Side-chain replacements in a minibinder against a DUF3558 domain-containing protein

The starting design is a 71-residue, three-helix minibinder that lies across the helices, strands and loops of a DUF3558 domain-containing protein.

Target sequence: MARRLQILLLLVAASLLPHGLMPEPAGAQVPPEQDAGWQSDVGGLRHFTGLRCPDMIGSFNRIKVIQGDAVSLAGCIYTGRDGITAVLRNHLETTGRREALTFSRSYKAAGFEPIKLSGAAASGTSFRTRSWTPTSLCETLWYFSGDQADYTLWLSYTLPTQEIEVGPAVAAFTRALASQN

Starting binder sequence: MSEEEKEEEEDKEILEEAKEIFFAIEDAGAQEKGFKDYSDYVKGFDPFETLANAAAIIQALMKKLRKERKA

The predicted pose of the binder on its target:
Amino acid sequence: MARRLQILLLLVAASLLPHGLMPEPAGAQVPPEQDAGWQSDVGGLRHFTGLRCPDMIGSFNRIKVIQGDAVSLAGCIYTGRDGITAVLRNHLETTGRREALTFSRSYKAAGFEPIKLSGAAASGTSFRTRSWTPTSLCETLWYFSGDQADYTLWLSYTLPTQEIEVGPAVAAFTRALASQN
Amino acid sequence: MSEEEKEEEEDKEILEEAKEIFFAIEDAGAQEKGFKDYSDYVKGFDPFETLANAAAIIQALMKKLRKERKA
Repeated sequence: MARRLQILLLLVAASLLPHGLMPEPAGAQVPPEQDAGWQSDVGGLRHFTGLRCPDMIGSFNRIKVIQGDAVSLAGCIYTGRDGITAVLRNHLETTGRREALTFSRSYKAAGFEPIKLSGAAASGTSFRTRSWTPTSLCETLWYFSGDQADYTLWLSYTLPTQEIEVGPAVAAFTRALASQN
Repeated sequence: MSEEEKEEEEDKEILEEAKEIFFAIEDAGAQEKGFKDYSDYVKGFDPFETLANAAAIIQALMKKLRKERKA
């Protein structure tokens, strides 16, 4: 009898948790440090660590930059057609494979289903996060080794409808990464 | 069905219930803020942070649900 009430109280408490850094009180500002270390470049932005984020990559438009952490130096979030999203991050040289392993472990720890996909996604690591008949949400991460940095590409997309967009997206981001050096 | 297989199937059911509860809560919060759902809302945030938060909540829900099934 009390179990339903306890679950409801947990539901209310969880819905009150802020996403990101802190609650959104009236008059709160986005921290200015999110843009720290970025400067204008022709047709894009450049981080002081060398990551270049064009305004557009293929059909994707940049919507946000992200600050680095202990393992990534910087990143950019892009959105494509029908809400497909891409996250491009640079990492210290030789660390991209470790980040791909961290991605896999984190999704497994959250209880999400690993899946095997074909085509361009076959070379990445993929997880299904939500399912509705006939669709599901999928997360796929690739890592790329570079001479002076490693990179990861993280796509979030809907199966089966956005599967056709994965190949063109990977191709466009791979070309953008070739321009990094 | 072996005892081990029964426990694995029960854990899978608990995990799916925990994920359903998690998304129900987070979708409602996202919609209150004017987004389509949780997946739409989190596109503007660092995915490593949102994944860590999701994992913590889902694990807490599973722990609670296991406890309730034994009561």

The binder's first helix sets Phe23 against the target's Phe112 and Arg130, and pairs Asp27 with that arginine. Its second helix offers a hydrogen bond from Lys43, and the following loop a salt bridge from Asp46 to the target's Arg89. Its third helix begins with Pro47, Phe48 and Leu51 gathered around the target's Trp154. All structures and binding effects here come from computation, and none has been observed experimentally. Replacements are always in the binder.

The first mutant is Q31R/V42K/N53F/K64E. In the binder, Gln31 has no lasting contact, Val42 grazes the target's His19, Asn53 rests against that histidine, and Lys64 brushes the target's Gln6. With these replacements, the binder's predicted hold on the target tightens, and this becomes the best design so far. The pose shifts: Lys42 forms a salt bridge with the target's Glu139, and Phe53 covers the target's Ser15 and His19. Arg31 and Glu64 make no lasting contact, so the charge pair and broader aromatic surface are the likelier contributors.

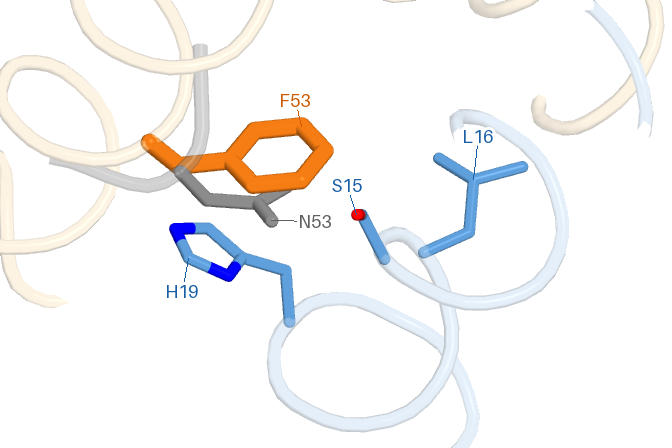
N53F near the target's Ser15, Leu16 and His19, with the old side chain gray, the new one orange and target residues blue. These views use one predicted model apiece and draw its polar contacts as dashes; the text goes by what most predictions agree on, which may be fewer bonds.

Next comes L15Y/I25P/P47Y/L51Q. Leu15 and Ile25, in the first helix, meet the target's Gly111 and Val12 respectively. Pro47 lies on the target's Val87 and Trp154, and Leu51 on its Ser106, Tyr107 and Trp154. If these changes are engineered in, the target is expected to find the binder a far looser partner. No reliable pose emerges. Proline may break the first helix, while glutamine brings a polar group into a largely hydrophobic patch.

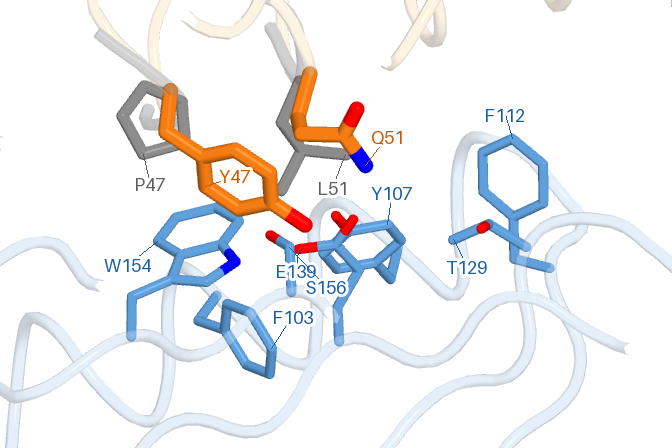
L51Q and P47Y, laid onto the earlier pose, near the target's Phe103, Tyr107, Phe112 and Trp154.

Q59D/E68Y alters the third helix, where Gln59 hydrogen-bonds to the backbone of the target's Ala109 and Glu68 leans on its Arg4. If this pair is made, binding is predicted to be better, so both replacements are carried forward. Asp59 loses the hydrogen bond, but Tyr68 settles against the target's Leu5 and Leu8. The pose moves, bringing the binder's Thr50 and Phe53 onto the target's Met22, and Leu51 onto its Phe127. The added nonpolar contact plausibly outweighs the lost bond.

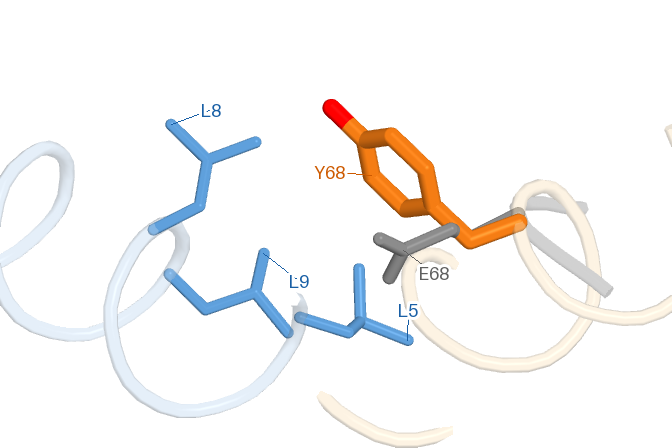
E68Y beside the target's Leu5, Leu8 and Leu9, with the old binder laid onto the new pose.

In F23V/A54T, the outgoing Phe23 lies against the target's Phe112 and Arg130, while Ala54 skims its Ala110 and Phe112. With both replaced, the modelled hold loosens greatly, and the binder's placement becomes uncertain. Valine probably cannot fill the ring's space, and both new side chains branch near the backbone, which suits helices poorly.

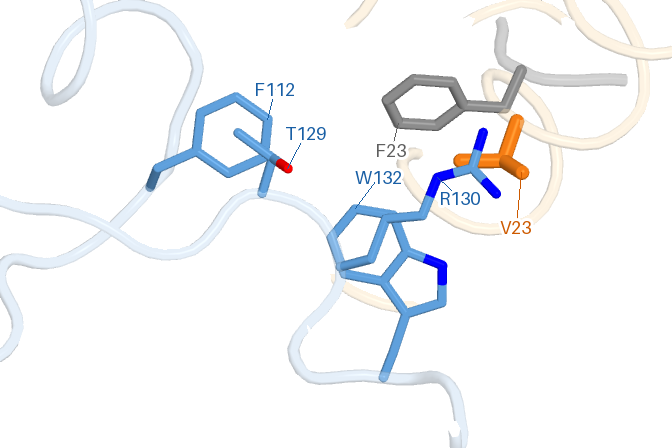
F23V near the target's Phe112, Thr129, Arg130 and Trp132.

L15P/F48Y changes Leu15, beside the target's Gly111, and Phe48, which nestles among its Thr102, Phe103 and Trp154. The target is predicted to find this mutant a much looser partner, with no dependable arrangement for the complex. Proline removes a backbone hydrogen-bond donor within a helix, and tyrosine's hydroxyl may lack room or a partner. Either could be responsible.

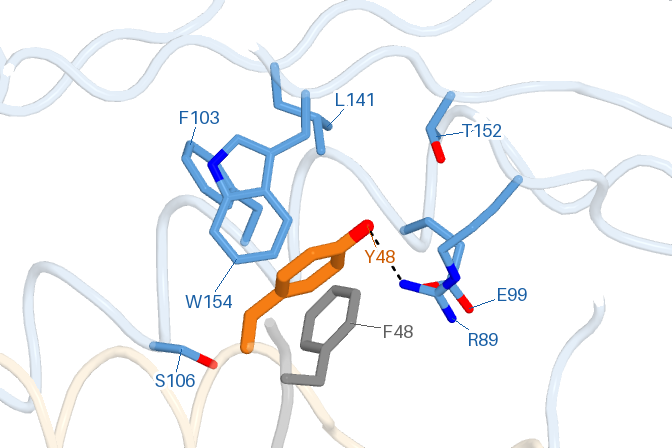
F48Y among the target's Arg89, Glu99, Phe103 and Trp154.

I25L/K43Y/G44L/A55S touches every helix. Lys43 hydrogen-bonds to the backbone of the target's Gly83 and lies along its Thr85. Ile25 grazes the target's Ala13, Gly44 its Lys64 and Ile77, and Ala55 sits against its Ala109 and Ala110. If these are made, predicted binding is far poorer, and no convincing pose remains. Tyrosine may miss the lysine's hydrogen bond, and leucine may crowd a spot where glycine fits.

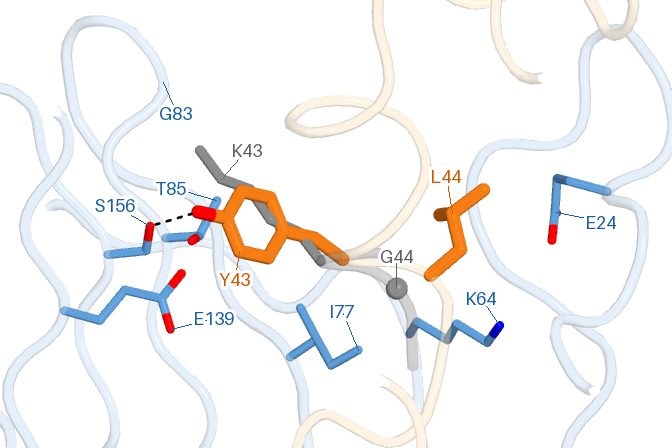
K43Y and G44L near the target's Lys64, Ile77, Gly83 and Thr85.

F23H/K43E/P47N/L65A revisits Phe23 at the target's Phe112 and Arg130, Lys43 at its Gly83 and Thr85, and Pro47 at its Val87 and Trp154. It also replaces Leu65, which brushes the target's Leu5. With this set, the computed hold weakens sharply and the pose is unresolved. Glutamate cannot donate a hydrogen bond to a backbone carbonyl, and histidine and asparagine make nonpolar contacts more polar, so several causes are plausible.

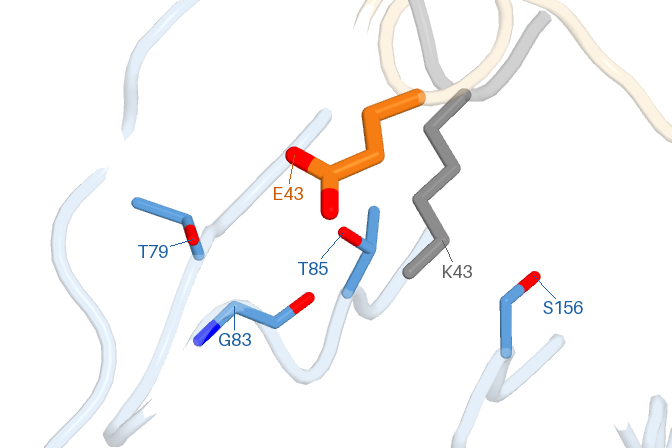
K43E, laid onto the earlier pose, near the target's Thr79, Gly83, Thr85 and Ser156.

S39K/I58P replaces residues with only light contacts, Ser39 to the target's Arg130 and Leu137, and Ile58 to its Ala110. If the pair is engineered in, the target is expected to meet a far looser partner, one that cannot be placed with confidence. Proline could kink the third helix, and lysine would bring positive charge near the target's arginine.

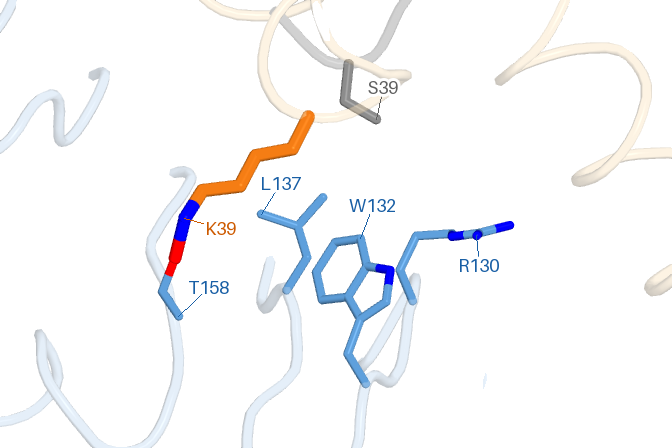
S39K near the target's Arg130, Trp132, Leu137 and Thr158.

E26Q/E32D concerns the first helix, where Glu26 hydrogen-bonds to the backbone of the target's Leu21 and Glu32 skims its His19. If these are made, binding is predicted to be comparable, and the best design so far stays. Gln26 bonds instead to the backbone of the target's Gly20 and Met22, while Asp32 has no lasting contact. One polar attachment to this loop apparently substitutes for another.

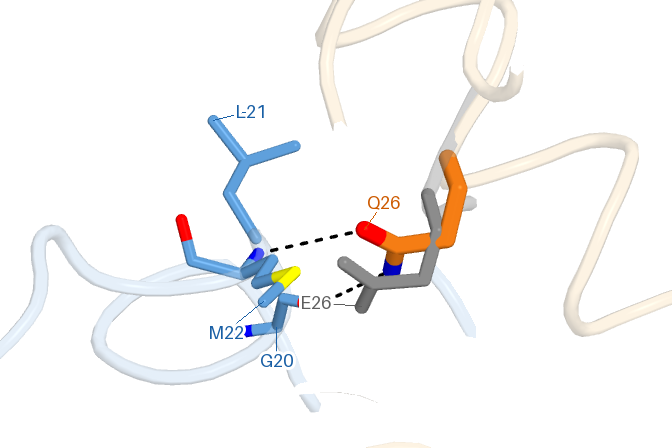
E26Q beside the target's Gly20, Leu21 and Met22.

E26L/Y38A/F45D/I58A replaces that same hydrogen-bonding Glu26, along with Phe45, a loop residue spread over the target's Met22, Pro23 and Pro25. Tyr38 and Ile58 lightly meet the target's Met22 and Ala110 respectively. With these changes, the predicted hold loosens severely, leaving no trustworthy pose. Leucine's side chain cannot hydrogen-bond, aspartate is a poor match for methionine and proline, and the alanines may weaken the binder's own core.

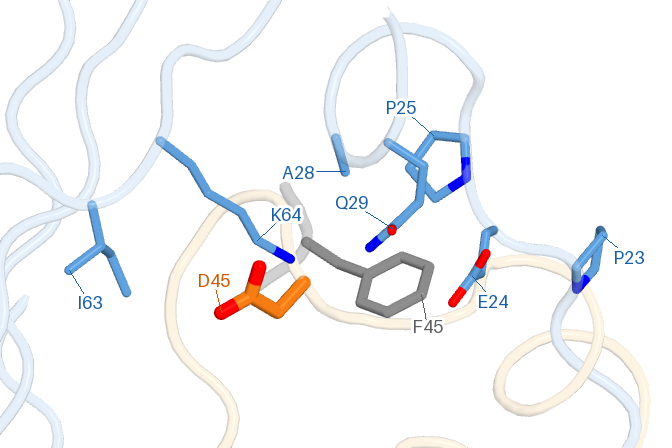
F45D, laid onto the earlier pose, near the target's Pro23, Glu24 and Pro25.

L15K/I57T changes Leu15, against the target's Gly111, and Ile57, against its Leu21. The target is expected to find this an essentially unchanged partner, and the mutant is not kept. Lys15 still reaches the glycine, probably because its long hydrocarbon stem can stand in for leucine. The smaller Thr57 only grazes the target's Leu21, while the binder's Tyr68 gains contact with the target's Gln6.

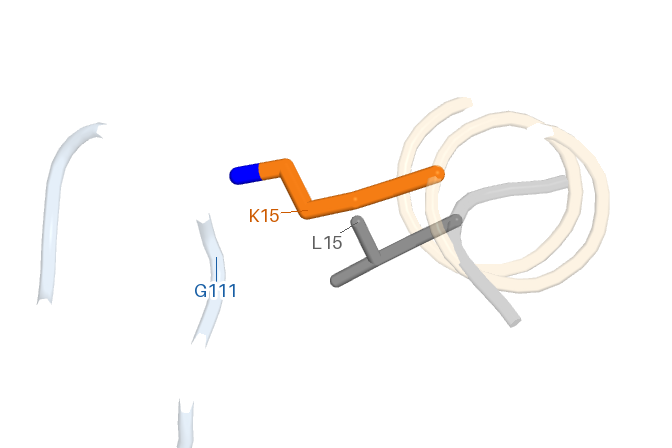
L15K beside the target's Gly111.

L15A/D27E/E32Q/K43H involves Leu15 at the target's Gly111, Asp27 in its salt bridge with the target's Arg130, Glu32 near the target's His19, and Lys43 at its Gly83 and Thr85. If these are made, modelled binding is much poorer, with no settled pose. Alanine and histidine may fall short of the old contacts, and glutamate, though still negative, may misalign the salt bridge.

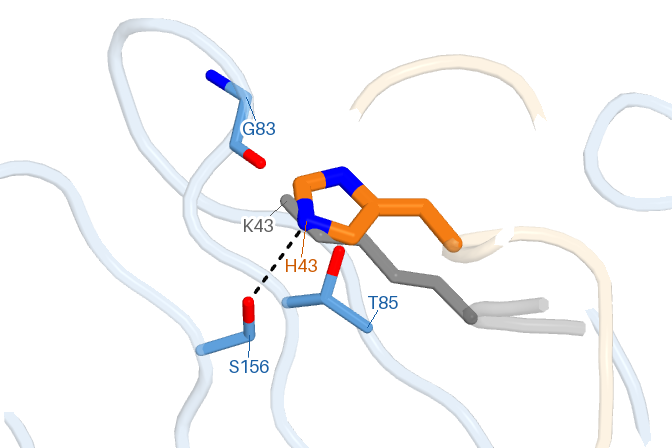
K43H near the target's Gly83, Thr85 and Ser156.

F23M/Y38F exchanges the ring lying on the target's Phe112 and Arg130, and removes the hydroxyl from Tyr38, which brushes the target's Met22. With this pair, the predicted hold is far looser and the pose doubtful. Like valine and histidine earlier, methionine may fail to reproduce a broad, nonpolar ring, although a role for the lost hydroxyl cannot be excluded.

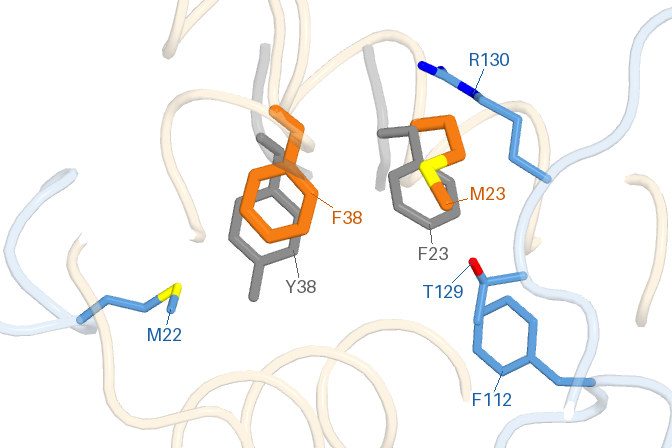
F23M and Y38F near the target's Met22, Phe112, Thr129 and Arg130.

In K19Y/D37T, the outgoing Lys19 hydrogen-bonds to the backbone of the target's Gly111 and lies against its Phe112. Asp37, in a binder loop, has no lasting target contact. If these are engineered in, the target is predicted to find a much looser partner, with no clear docking position. A rigid ring may be unable to follow lysine's path to the backbone, or threonine may disturb the loop.

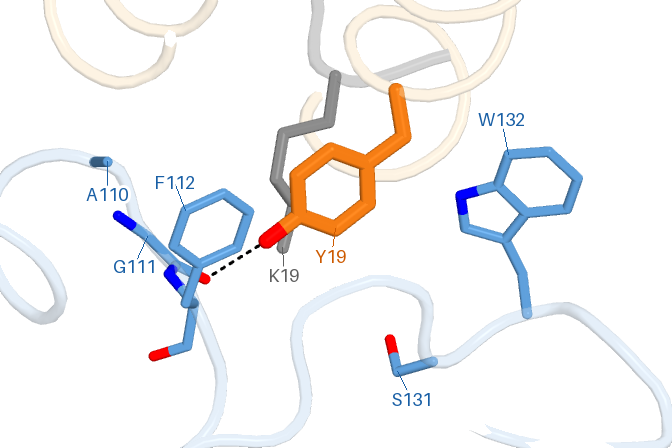
K19Y near the target's Ala110, Gly111, Phe112 and Trp132.

L15S/K42L replaces Leu15, at the target's Gly111, and Lys42, the partner of its Glu139. If both are made, binding is expected to be far poorer, and no credible pose is found. Leucine cannot form the salt bridge, and serine lacks the reach that leucine and lysine share at position 15. Both losses may count.

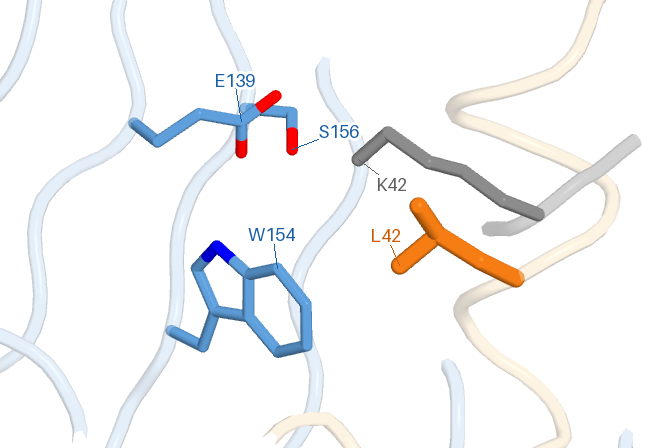
K42L near the target's Glu139, Trp154 and Ser156.

S39H/D59Q changes Ser39, which skims the target's Arg130 and Leu137, and returns the uncontacted Asp59 to glutamine. With this pair, the predicted hold tightens greatly, giving a new best design so far. His39 rests on the target's Leu137, and Gln59 lies against its Ala109 and regains the backbone hydrogen bond. As the pose shifts, the binder's Phe48 and Leu51 leave the target's Trp154, while Asp46 and Phe48 close on its Arg89. Both longer side chains seem to bridge gaps, but their separate shares are unknown.

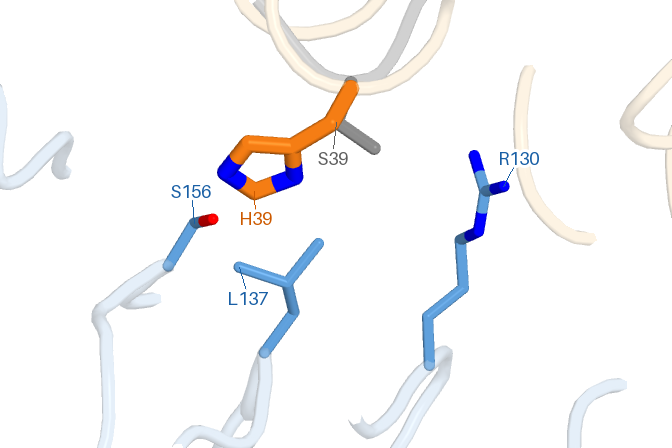
S39H near the target's Arg130, Leu137 and Ser156.

K19R/E49F replaces Lys19, which touches and hydrogen-bonds to the target's Gly111, and Glu49, which has no lasting contact. The target is expected to find this a similar partner, so neither replacement is retained. Arg19 keeps the backbone bond and adds the target's Phe112, suggesting that a flexible, positive donor suits this spot. Phe49 meets the target's Met22 and Pro23. The contacts do not explain why these additions bring no clear gain.

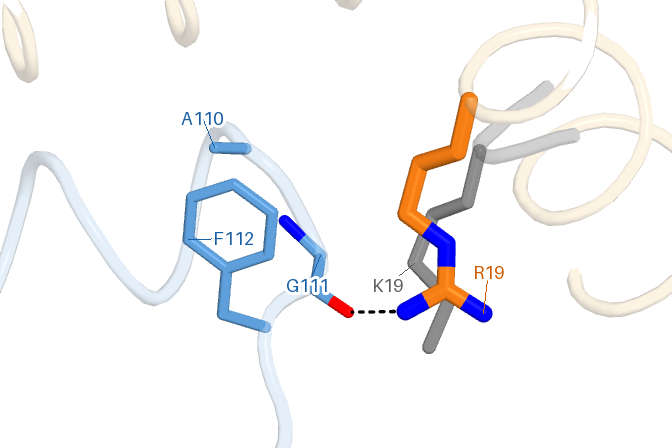
K19R beside the target's Ala110, Gly111 and Phe112.

L15Y/F48E changes Leu15, at the target's Gly111, and Phe48, now enclosed by its Arg89, His91, Glu99, Phe103, Leu141 and Thr152. If these are made, predicted binding is far poorer and no reliable pose survives. Glutamate would leave much of the pocket empty and put negative charge near the target's Glu99. As with tyrosine at position 48, a polar group may be unwelcome, though Tyr15 could also contribute.

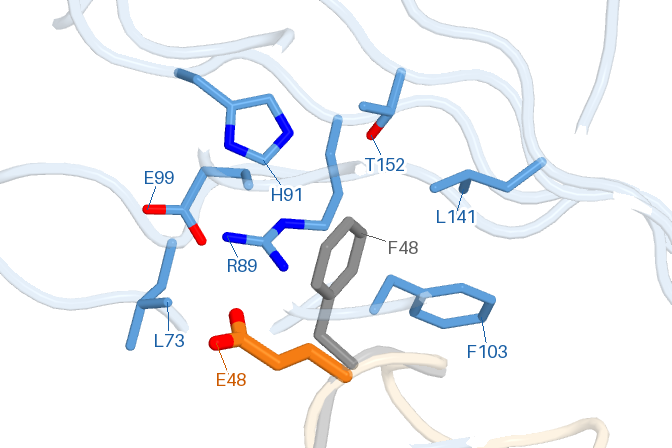
F48E, laid onto the earlier pose, among the target's Arg89, His91, Glu99, Phe103 and Leu141.

The best design overall carries Q31R/S39H/V42K/N53F/K64E/E68Y, with Gln59 restored. It is predicted to bind far better than the start, through a confidently modelled interface.

Final binder sequence: MSEEEKEEEEDKEILEEAKEIFFAIEDAGAREKGFKDYHDYKKGFDPFETLAFAAAIIQALMKELRKYRKA

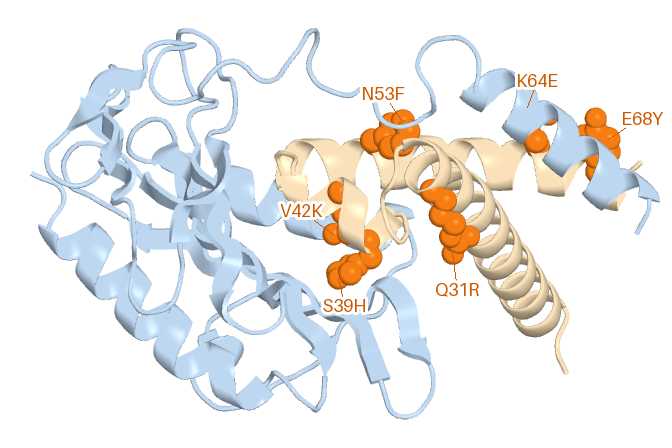
The final complex, with the target pale blue, the binder pale orange and side chains that differ from the start as orange spheres.

For this target, the predictions favor a nonpolar center on the binder: Pro47 on the target's Val87 and Trp154, Phe48 in the pocket by its Phe103, Leu51 by its Tyr107 and Phe127, and Phe23 against its Phe112 and Arg130. They also favor rings at binder positions 38, 41, 45 and 53 around the target's Met22, at 39 against its Leu137, and at 68 against its N-terminal helix.

Around this center, the favored design pairs the binder's Asp27, Lys42 and Asp46 with the target's Arg130, Glu139 and Arg89 respectively. Long hydrogen-bond donors at binder positions 19, 43 and 59 reach the target's backbone, and position 15 accepts leucine or lysine. The predictions discourage prolines within helices, polar or smaller substitutes for the central hydrophobic residues, and loss of the lysines at 42 and 43. Because every mutant combines replacements, these preferences remain inferences about the individual positions.